The target was ribosomal RNA large subunit methyltransferase H, from Viridiplantae.

Target sequence: MANEWLQKARRYARVSEIRIKPNPKSSSTPSVQQEEEAKKVLKLIGEEDIAIVLDERGKDITSQGMAQLIAEAGDMGSPLTFCIGGPYGHTQEVRERANKVVRLSSLVLNHEVARVVLFEQLYRAWTILKGHPYHH

Starting nanobody, numbered sequentially like the target: EVQLVESGGGLVQPGGSLRLSCVGSGRGFKSRDTGWYRQAPGQEPEFLARILVFGETSYADSVKGRFTISRDLAKSTVYLQMDYLKPEDTAVYYCNAKRAGQPPEAWGQGTQVTVSS

Here is the predicted structure of the unmutated complex.
Amino acid sequence: MANEWLQKARRYARVSEIRIKPNPKSSSTPSVQQEEEAKKVLKLIGEEDIAIVLDERGKDITSQGMAQLIAEAGDMGSPLTFCIGGPYGHTQEVRERANKVVRLSSLVLNHEVARVVLFEQLYRAWTILKGHPYHH
Amino acid sequence: EVQLVESGGGLVQPGGSLRLSCVGSGRGFKSRDTGWYRQAPGQEPEFLARILVFGETSYADSVKGRFTISRDLAKSTVYLQMDYLKPEDTAVYYCNAKRAGQPPEAWGQGTQVTVSS
Repeated sequence: MANEWLQKARRYARVSEIRIKPNPKSSSTPSVQQEEEAKKVLKLIGEEDIAIVLDERGKDITSQGMAQLIAEAGDMGSPLTFCIGGPYGHTQEVRERANKVVRLSSLVLNHEVARVVLFEQLYRAWTILKGHPYHH
Repeated sequence: EVQLVESGGGLVQPGGSLRLSCVGSGRGFKSRDTGWYRQAPGQEPEFLARILVFGETSYADSVKGRFTISRDLAKSTVYLQMDYLKPEDTAVYYCNAKRAGQPPEAWGQGTQVTVSS
């Protein structure tokens, strides 16, 4: 399901996805898993990247707001990187790297559901920017 | 590795205007928030204005309505337009760069603004 929206977004822009593999030791505590995930995420965010961290502690965003973020990143000529947390969420260190911390929904979303929402909203944002029908 | 250089300070009469420039260089400057601060002798540094990566601005109450922060991304420059200057605006003005939620990573050397009749 999410890949369909990713393919639609790729009509407009180069979109890459990097999935962080889970810790192979399933007995790890939540804090250890968060720290390992944080190390990997932080290594992937380039020095010039504009990082948007998706987290329940973030500010709400509208579809128009998402379109604005994409347009502004384009004007800066900087890569735009969205970070979705694993089952236990992001660490404070990841949130502190963020240029903006955003909440996709007031509902708590599973990270796989958040992934679907993000890709659909990226596609929608591009249709807004280009004036293409998708509604509206 | 972000480096900042301020310019545009000088002597101006009360009621006058100045525009300060903060020229940024180095990797990642465009992905940083830029702020203006000032410090008069014997005083604590005072926050004045900030422009975020996505263009949102904020101002200290003491300068709201008189100072305007803006930027030119092509020139890697952040400006502070200062209008209706008063003698109490006399200070060394600094710009800095930071990520959200973090302390400043870099500061400029400062530019003197003197408001005197």

All structures and effects on binding described here came from computational prediction, not from measurement.

## Mutant 1: R27K and V53Y

In the nanobody, R27 of CDR1 formed a salt bridge with target E48, and V53 of CDR2 lay against target I50, M76 and N99. When R27K and V53Y were introduced, predicted binding declined, and both were dropped. The mutant had no reliable placement on the target. Lysine kept the charge, so the bulky tyrosine was perhaps the likelier problem, though neither was tested alone.

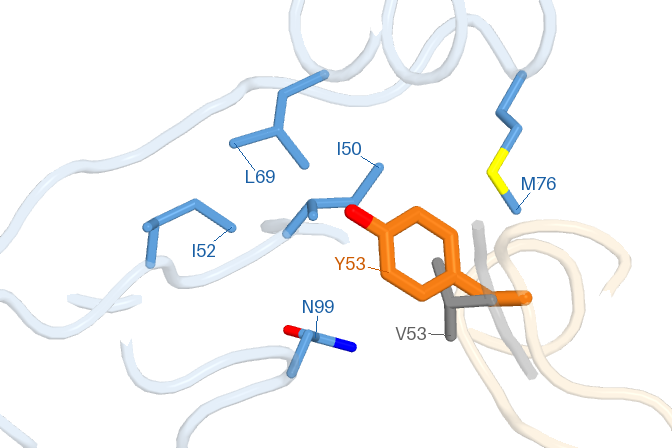
V53Y near target I50, M76 and N99, with the old side chain gray, the new one orange and target residues blue. The close-ups each come from a single predicted structure, whose polar contacts are dashed; a bond that most other predictions lack is treated as absent in the text.

## Mutant 2: F54L and E56I

Both changes were in CDR2, where F54 rested on target I50, I52, L69, E72, M76 and K100, and E56 grazed target K59. The pair was likely detrimental to binding relative to the parent sequence, and was discarded. Its docking was uncertain. Leucine may have covered this largely hydrophobic patch less well, while isoleucine removed a charge complementary to K59.

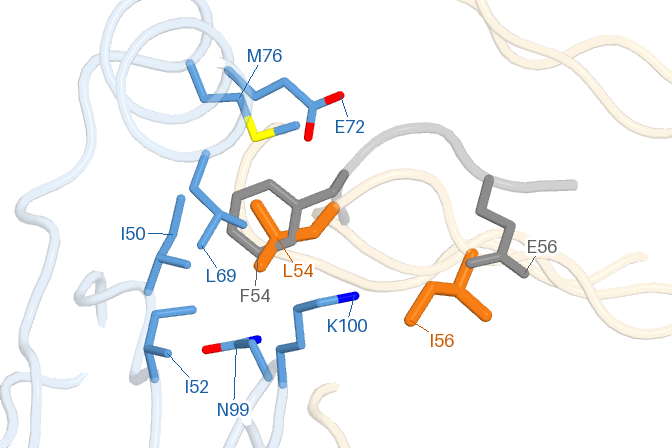
F54L and E56I, with target I50, I52, L69, E72 and M76.

## Mutant 3: K30R, S31P, R32E and E56Q

Nanobody K30 brushed target M76, S31 made a backbone hydrogen bond to target N99, R32 paired with target E47, and E56 skimmed target K59. The predicted verdict on K30R, S31P, R32E and E56Q was unfavorable, so the parent sequence stayed. No convincing complex emerged. Reversing the charge beside an acidic target loop was one plausible cause, and constraining CDR1 with proline was another.

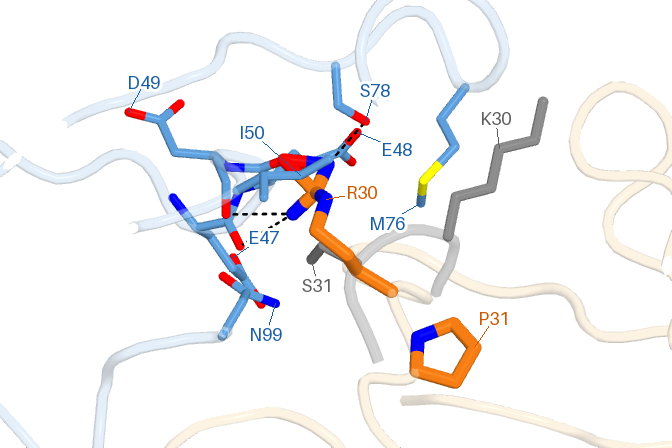
K30R and S31P, with target E47, E48, M76 and N99.

## Mutant 4: S31G and Q102R

S31G altered the serine bonded to target N99, and Q102R replaced a CDR3 residue with no lasting target contact. Predicted binding after these changes was stronger, and both entered the parent sequence. G31 lay lightly against target I50, M76 and N99, while R102 just reached target E47. Such faint contacts explained little, though a more flexible CDR1 or extra positive charge near E47 could have helped.

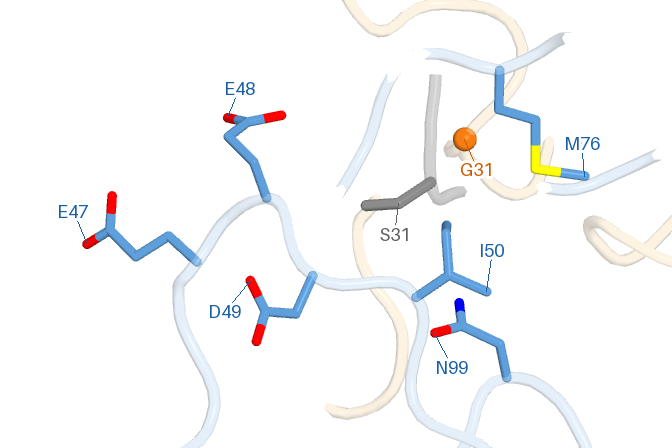
S31G, with target E47, E48, I50, M76 and N99.

## Mutant 5: R27T and A100V

In the new parent sequence, R27 no longer held a steady contact, while A100 of CDR3 sat against target R97 and N99. With R27T and A100V introduced, predicted binding fell sharply, and neither was kept. The nanobody could not be placed with confidence. Valine's branching may have fitted poorly, or R27's charge may have mattered at a distance.

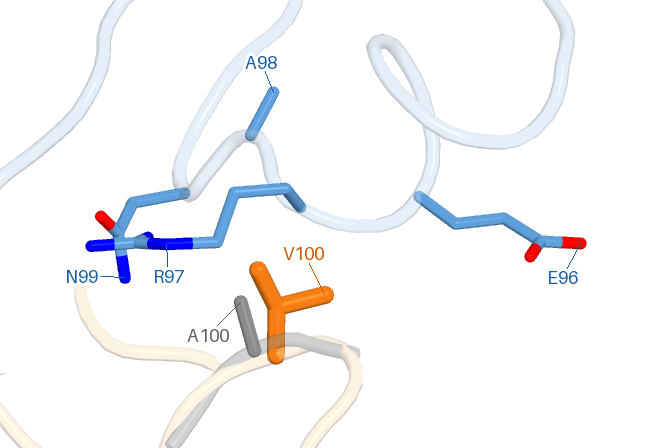
A100V laid onto the parent's pose, with target E96, R97, A98 and N99.

## Mutant 6: G101R

G101 of CDR3 was hydrogen-bonded to target E96, backbone to backbone. On its own, G101R was predicted to be highly detrimental to binding, and glycine stayed. There was no dependable pose to inspect. Such a close backbone approach probably left little room for a side chain, or required a conformation that suited glycine.

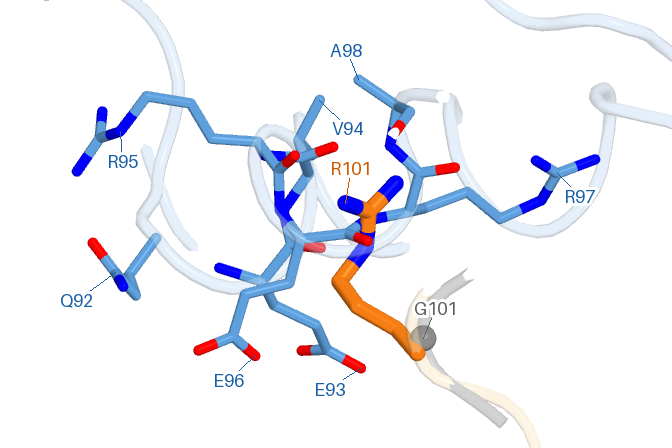
G101R laid onto the parent's pose, with target R95, E96 and R97.

## Mutant 7: G28N, K30F, R32V and F54Y

In CDR1, G28 grazed target E48, K30 leaned on target M76, and R32 now paired with E48. F54 covered its patch around target I50 and L69. The computed verdict on G28N, K30F, R32V and F54Y was strongly unfavorable, and all were discarded. Docking was again uncertain. The mutant had lost positive charge facing an acidic surface and gained a hydroxyl at a greasy site, either of which could have hurt.

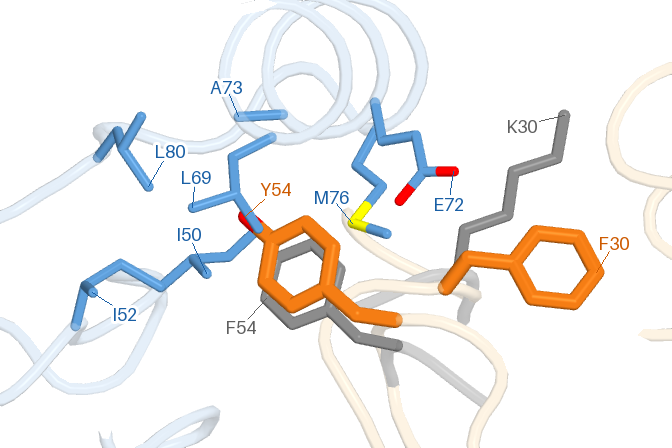
F54Y and K30F, with target I50, I52, L69, E72 and M76.

## Mutant 8: G28R and K30R

These changes revisited G28, at the edge of target E48, and K30, on target M76. Binding after G28R and K30R was predicted to be stronger, and both were carried forward. R28 lay along E48 and formed a salt bridge with it, whereas R30 only brushed target D75 and M76. The new bridge was the most obvious explanation, although the pair was not separated.

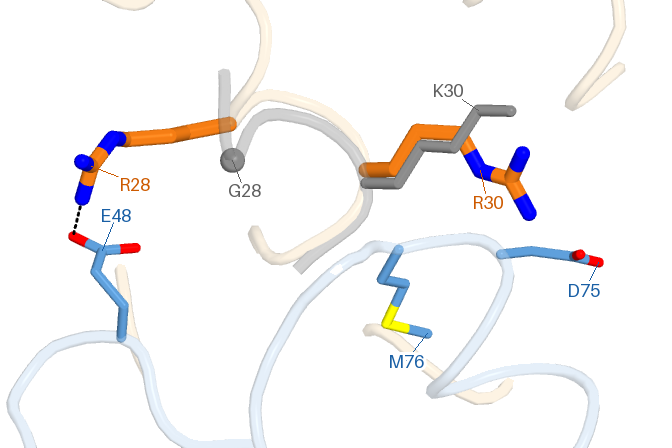
K30R and G28R, with target E48, D75 and M76.

## Mutant 9: G101D

This change put an acidic side chain on the glycine that bonded to the backbone of target E96. When G101D was introduced, predicted binding dropped steeply, so the parent sequence was unchanged. No trustworthy pose was found. Repulsion from E96 may have contributed, but arginine had fared badly too, which pointed to space or loop geometry more than charge.

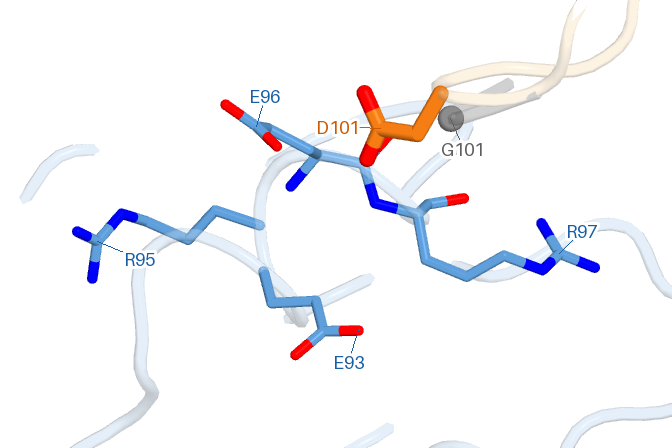
G101D laid onto the parent's pose, with target E93, R95, E96 and R97.

## Mutant 10: R28T and F54W

Nanobody R28 held its salt bridge with target E48, and F54 occupied the patch around target I50, I52 and L69. Together, R28T and F54W were likely very damaging to binding, and were set aside. The complex was too uncertain to read. Threonine could not replace the ionic interaction, and tryptophan may have been too large for the site.

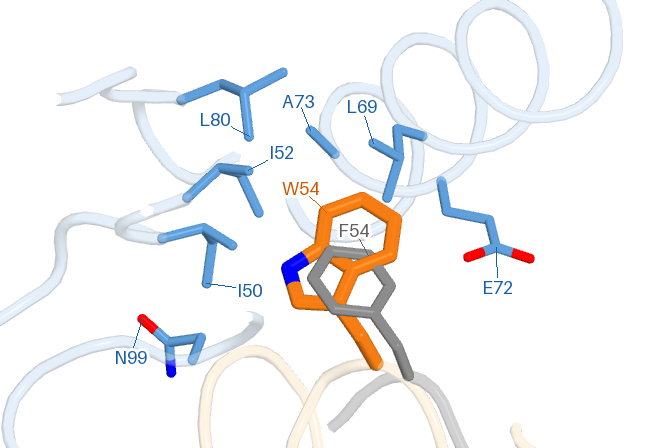
F54W, with target I50, I52, L69 and E72.

## Mutant 11: G31N

G31 of CDR1 made only glancing contact with target I50 and M76. The prediction for G31N was favorable, and it joined the parent sequence. N31 packed against M76 and hydrogen-bonded to target S78. Nearby, nanobody R30 gained a salt bridge with target E72 and settled onto M76, while V53 picked up target N99. A compact polar side chain apparently helped seat the surrounding loops.

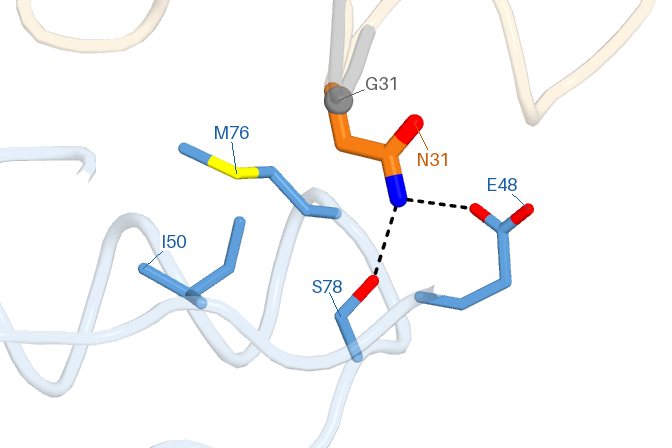
G31N, with target E48, I50, M76 and S78.

## Mutant 12: F54Y and G101D

This mutant combined F54Y, on the target's hydrophobic patch, with G101D, at the backbone contact with target E96. Predicted binding afterwards was much weaker, and neither change was retained. No credible placement emerged. Since G101D alone had already been very costly, the result said little about tyrosine.

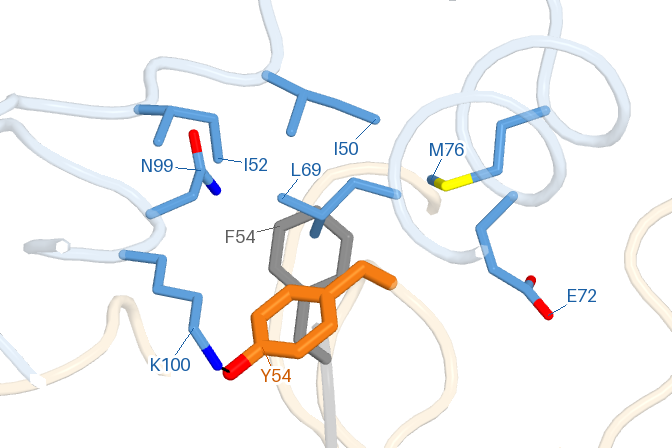
F54Y, with target I50, I52, L69, E72 and M76.

## Mutant 13: R30Q and R32Y

In CDR1, R30 bridged to target E72 and lay on M76, while R32 bridged to target E48. When R30Q and R32Y were introduced, predicted binding declined markedly, and the arginines stayed. Q30 only skimmed M76, Y32 found no steady partner, and nanobody V53 and A100 lost target N99. R28 gained hydrogen bonds to target S78 and the G77 backbone, but these apparently could not make up for the lost salt bridges.

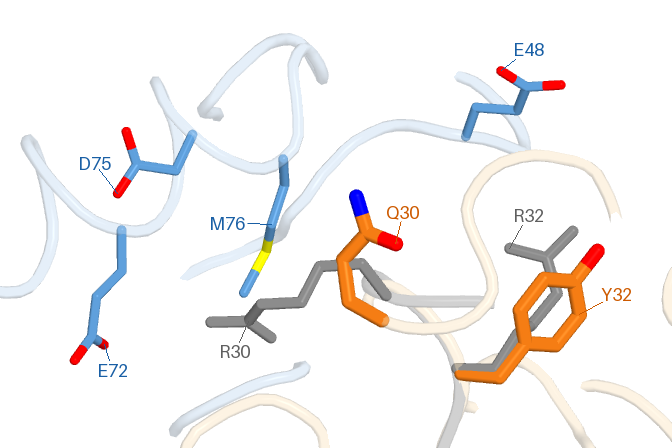
R30Q and R32Y, with target E48, E72, D75 and M76.

## Mutant 14: N31S, T34V, A100P and E105D

Nanobody N31 touched target M76 and S78, and A100 rested on target R97 and N99. T34 in CDR1 and E105 in CDR3 had no stable contacts. N31S, T34V, A100P and E105D together were likely beneficial for binding, and all were adopted.

S31 kept M76 but not the S78 bond, P100 added target A98, and V34 and D105 still had no steady partners. F54 lost target N99, and G101 lost its bond to target E96, so that bond was apparently dispensable. Proline may have stiffened CDR3 in a useful shape, but no single change could be credited.

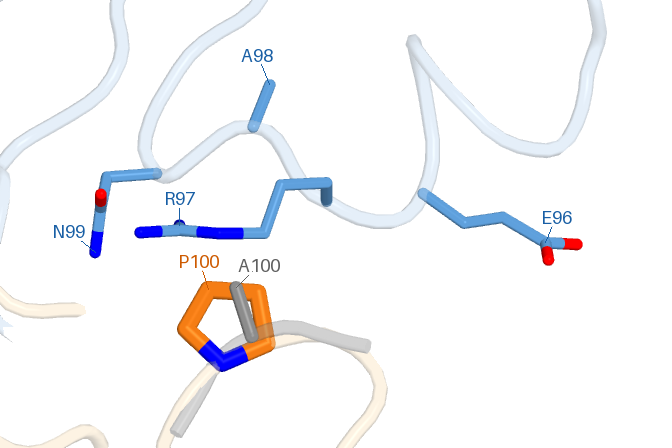
A100P, with target E96, R97, A98 and N99.

## Mutant 15: R28T, R30K, E56D and P100R

Nanobody R28, R30 and E56 formed salt bridges with target E48, E72 and K59, respectively, and P100 lay along target R97 to N99. The computed verdict on R28T, R30K, E56D and P100R was a large loss, and none was kept.

T28 and K30 still packed on E48 and M76 but made no salt bridges, whereas D56 kept K59. R100 lay against R97 and bonded to the A98 backbone, S31 bonded to S78, and F54 regained N99. The missing CDR1 bridges, and perhaps like charges meeting at R97, probably outweighed those gains.

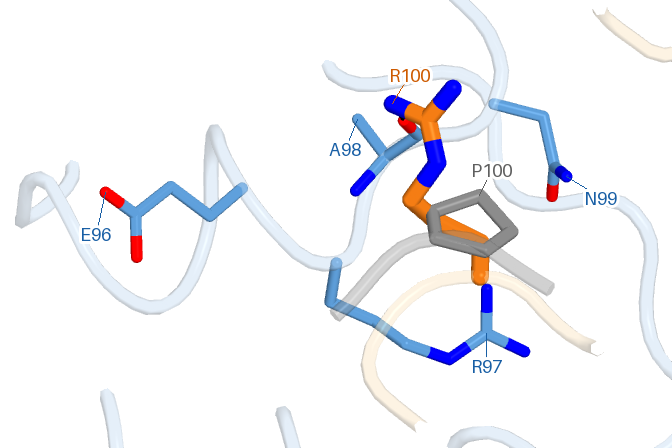
P100R, with target E96, R97, A98 and N99.

## What the target wanted

The best design was mutant 14: EVQLVESGGGLVQPGGSLRLSCVGSGRRFRSRDVGWYRQAPGQEPEFLARILVFGETSYADSVKGRFTISRDLAKSTVYLQMDYLKPEDTAVYYCNAKRPGRPPDAWGQGTQVTVSS

It differed from the start by G28R, K30R, T34V, A100P, Q102R and E105D, with position 31 back at serine. Its predicted binding was far better, although the modelled interface was only moderately confident.

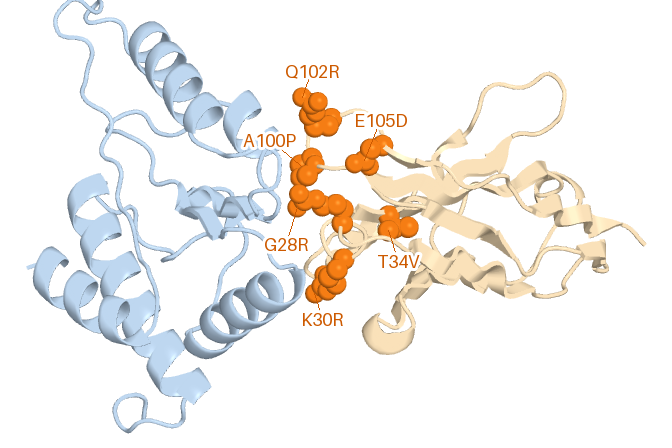
The final complex, with the target pale blue, the nanobody pale orange and side chains that differ from the start as orange spheres.

The predictions favored arginines facing the target's acidic residues: R28 and R32 at E48, R30 at E72, and the untested R99 at E47 and E48. An acidic residue at nanobody position 56 complemented target K59. At the center, they favored F54 on the patch around target I50, I52, L69 and M76, with V53 beside it, although substitutions at both positions always came with other changes.

Compact residues suited the remaining contacts: asparagine or serine at nanobody position 31 against target M76, proline or alanine at 100 along target R97 to N99, and glycine at 101. The predictions most clearly disfavored a charged side chain at 101. They also argued against removing the arginines at 28, 30 and 32 and, less directly, against swapping F54 for a smaller, larger or more polar residue.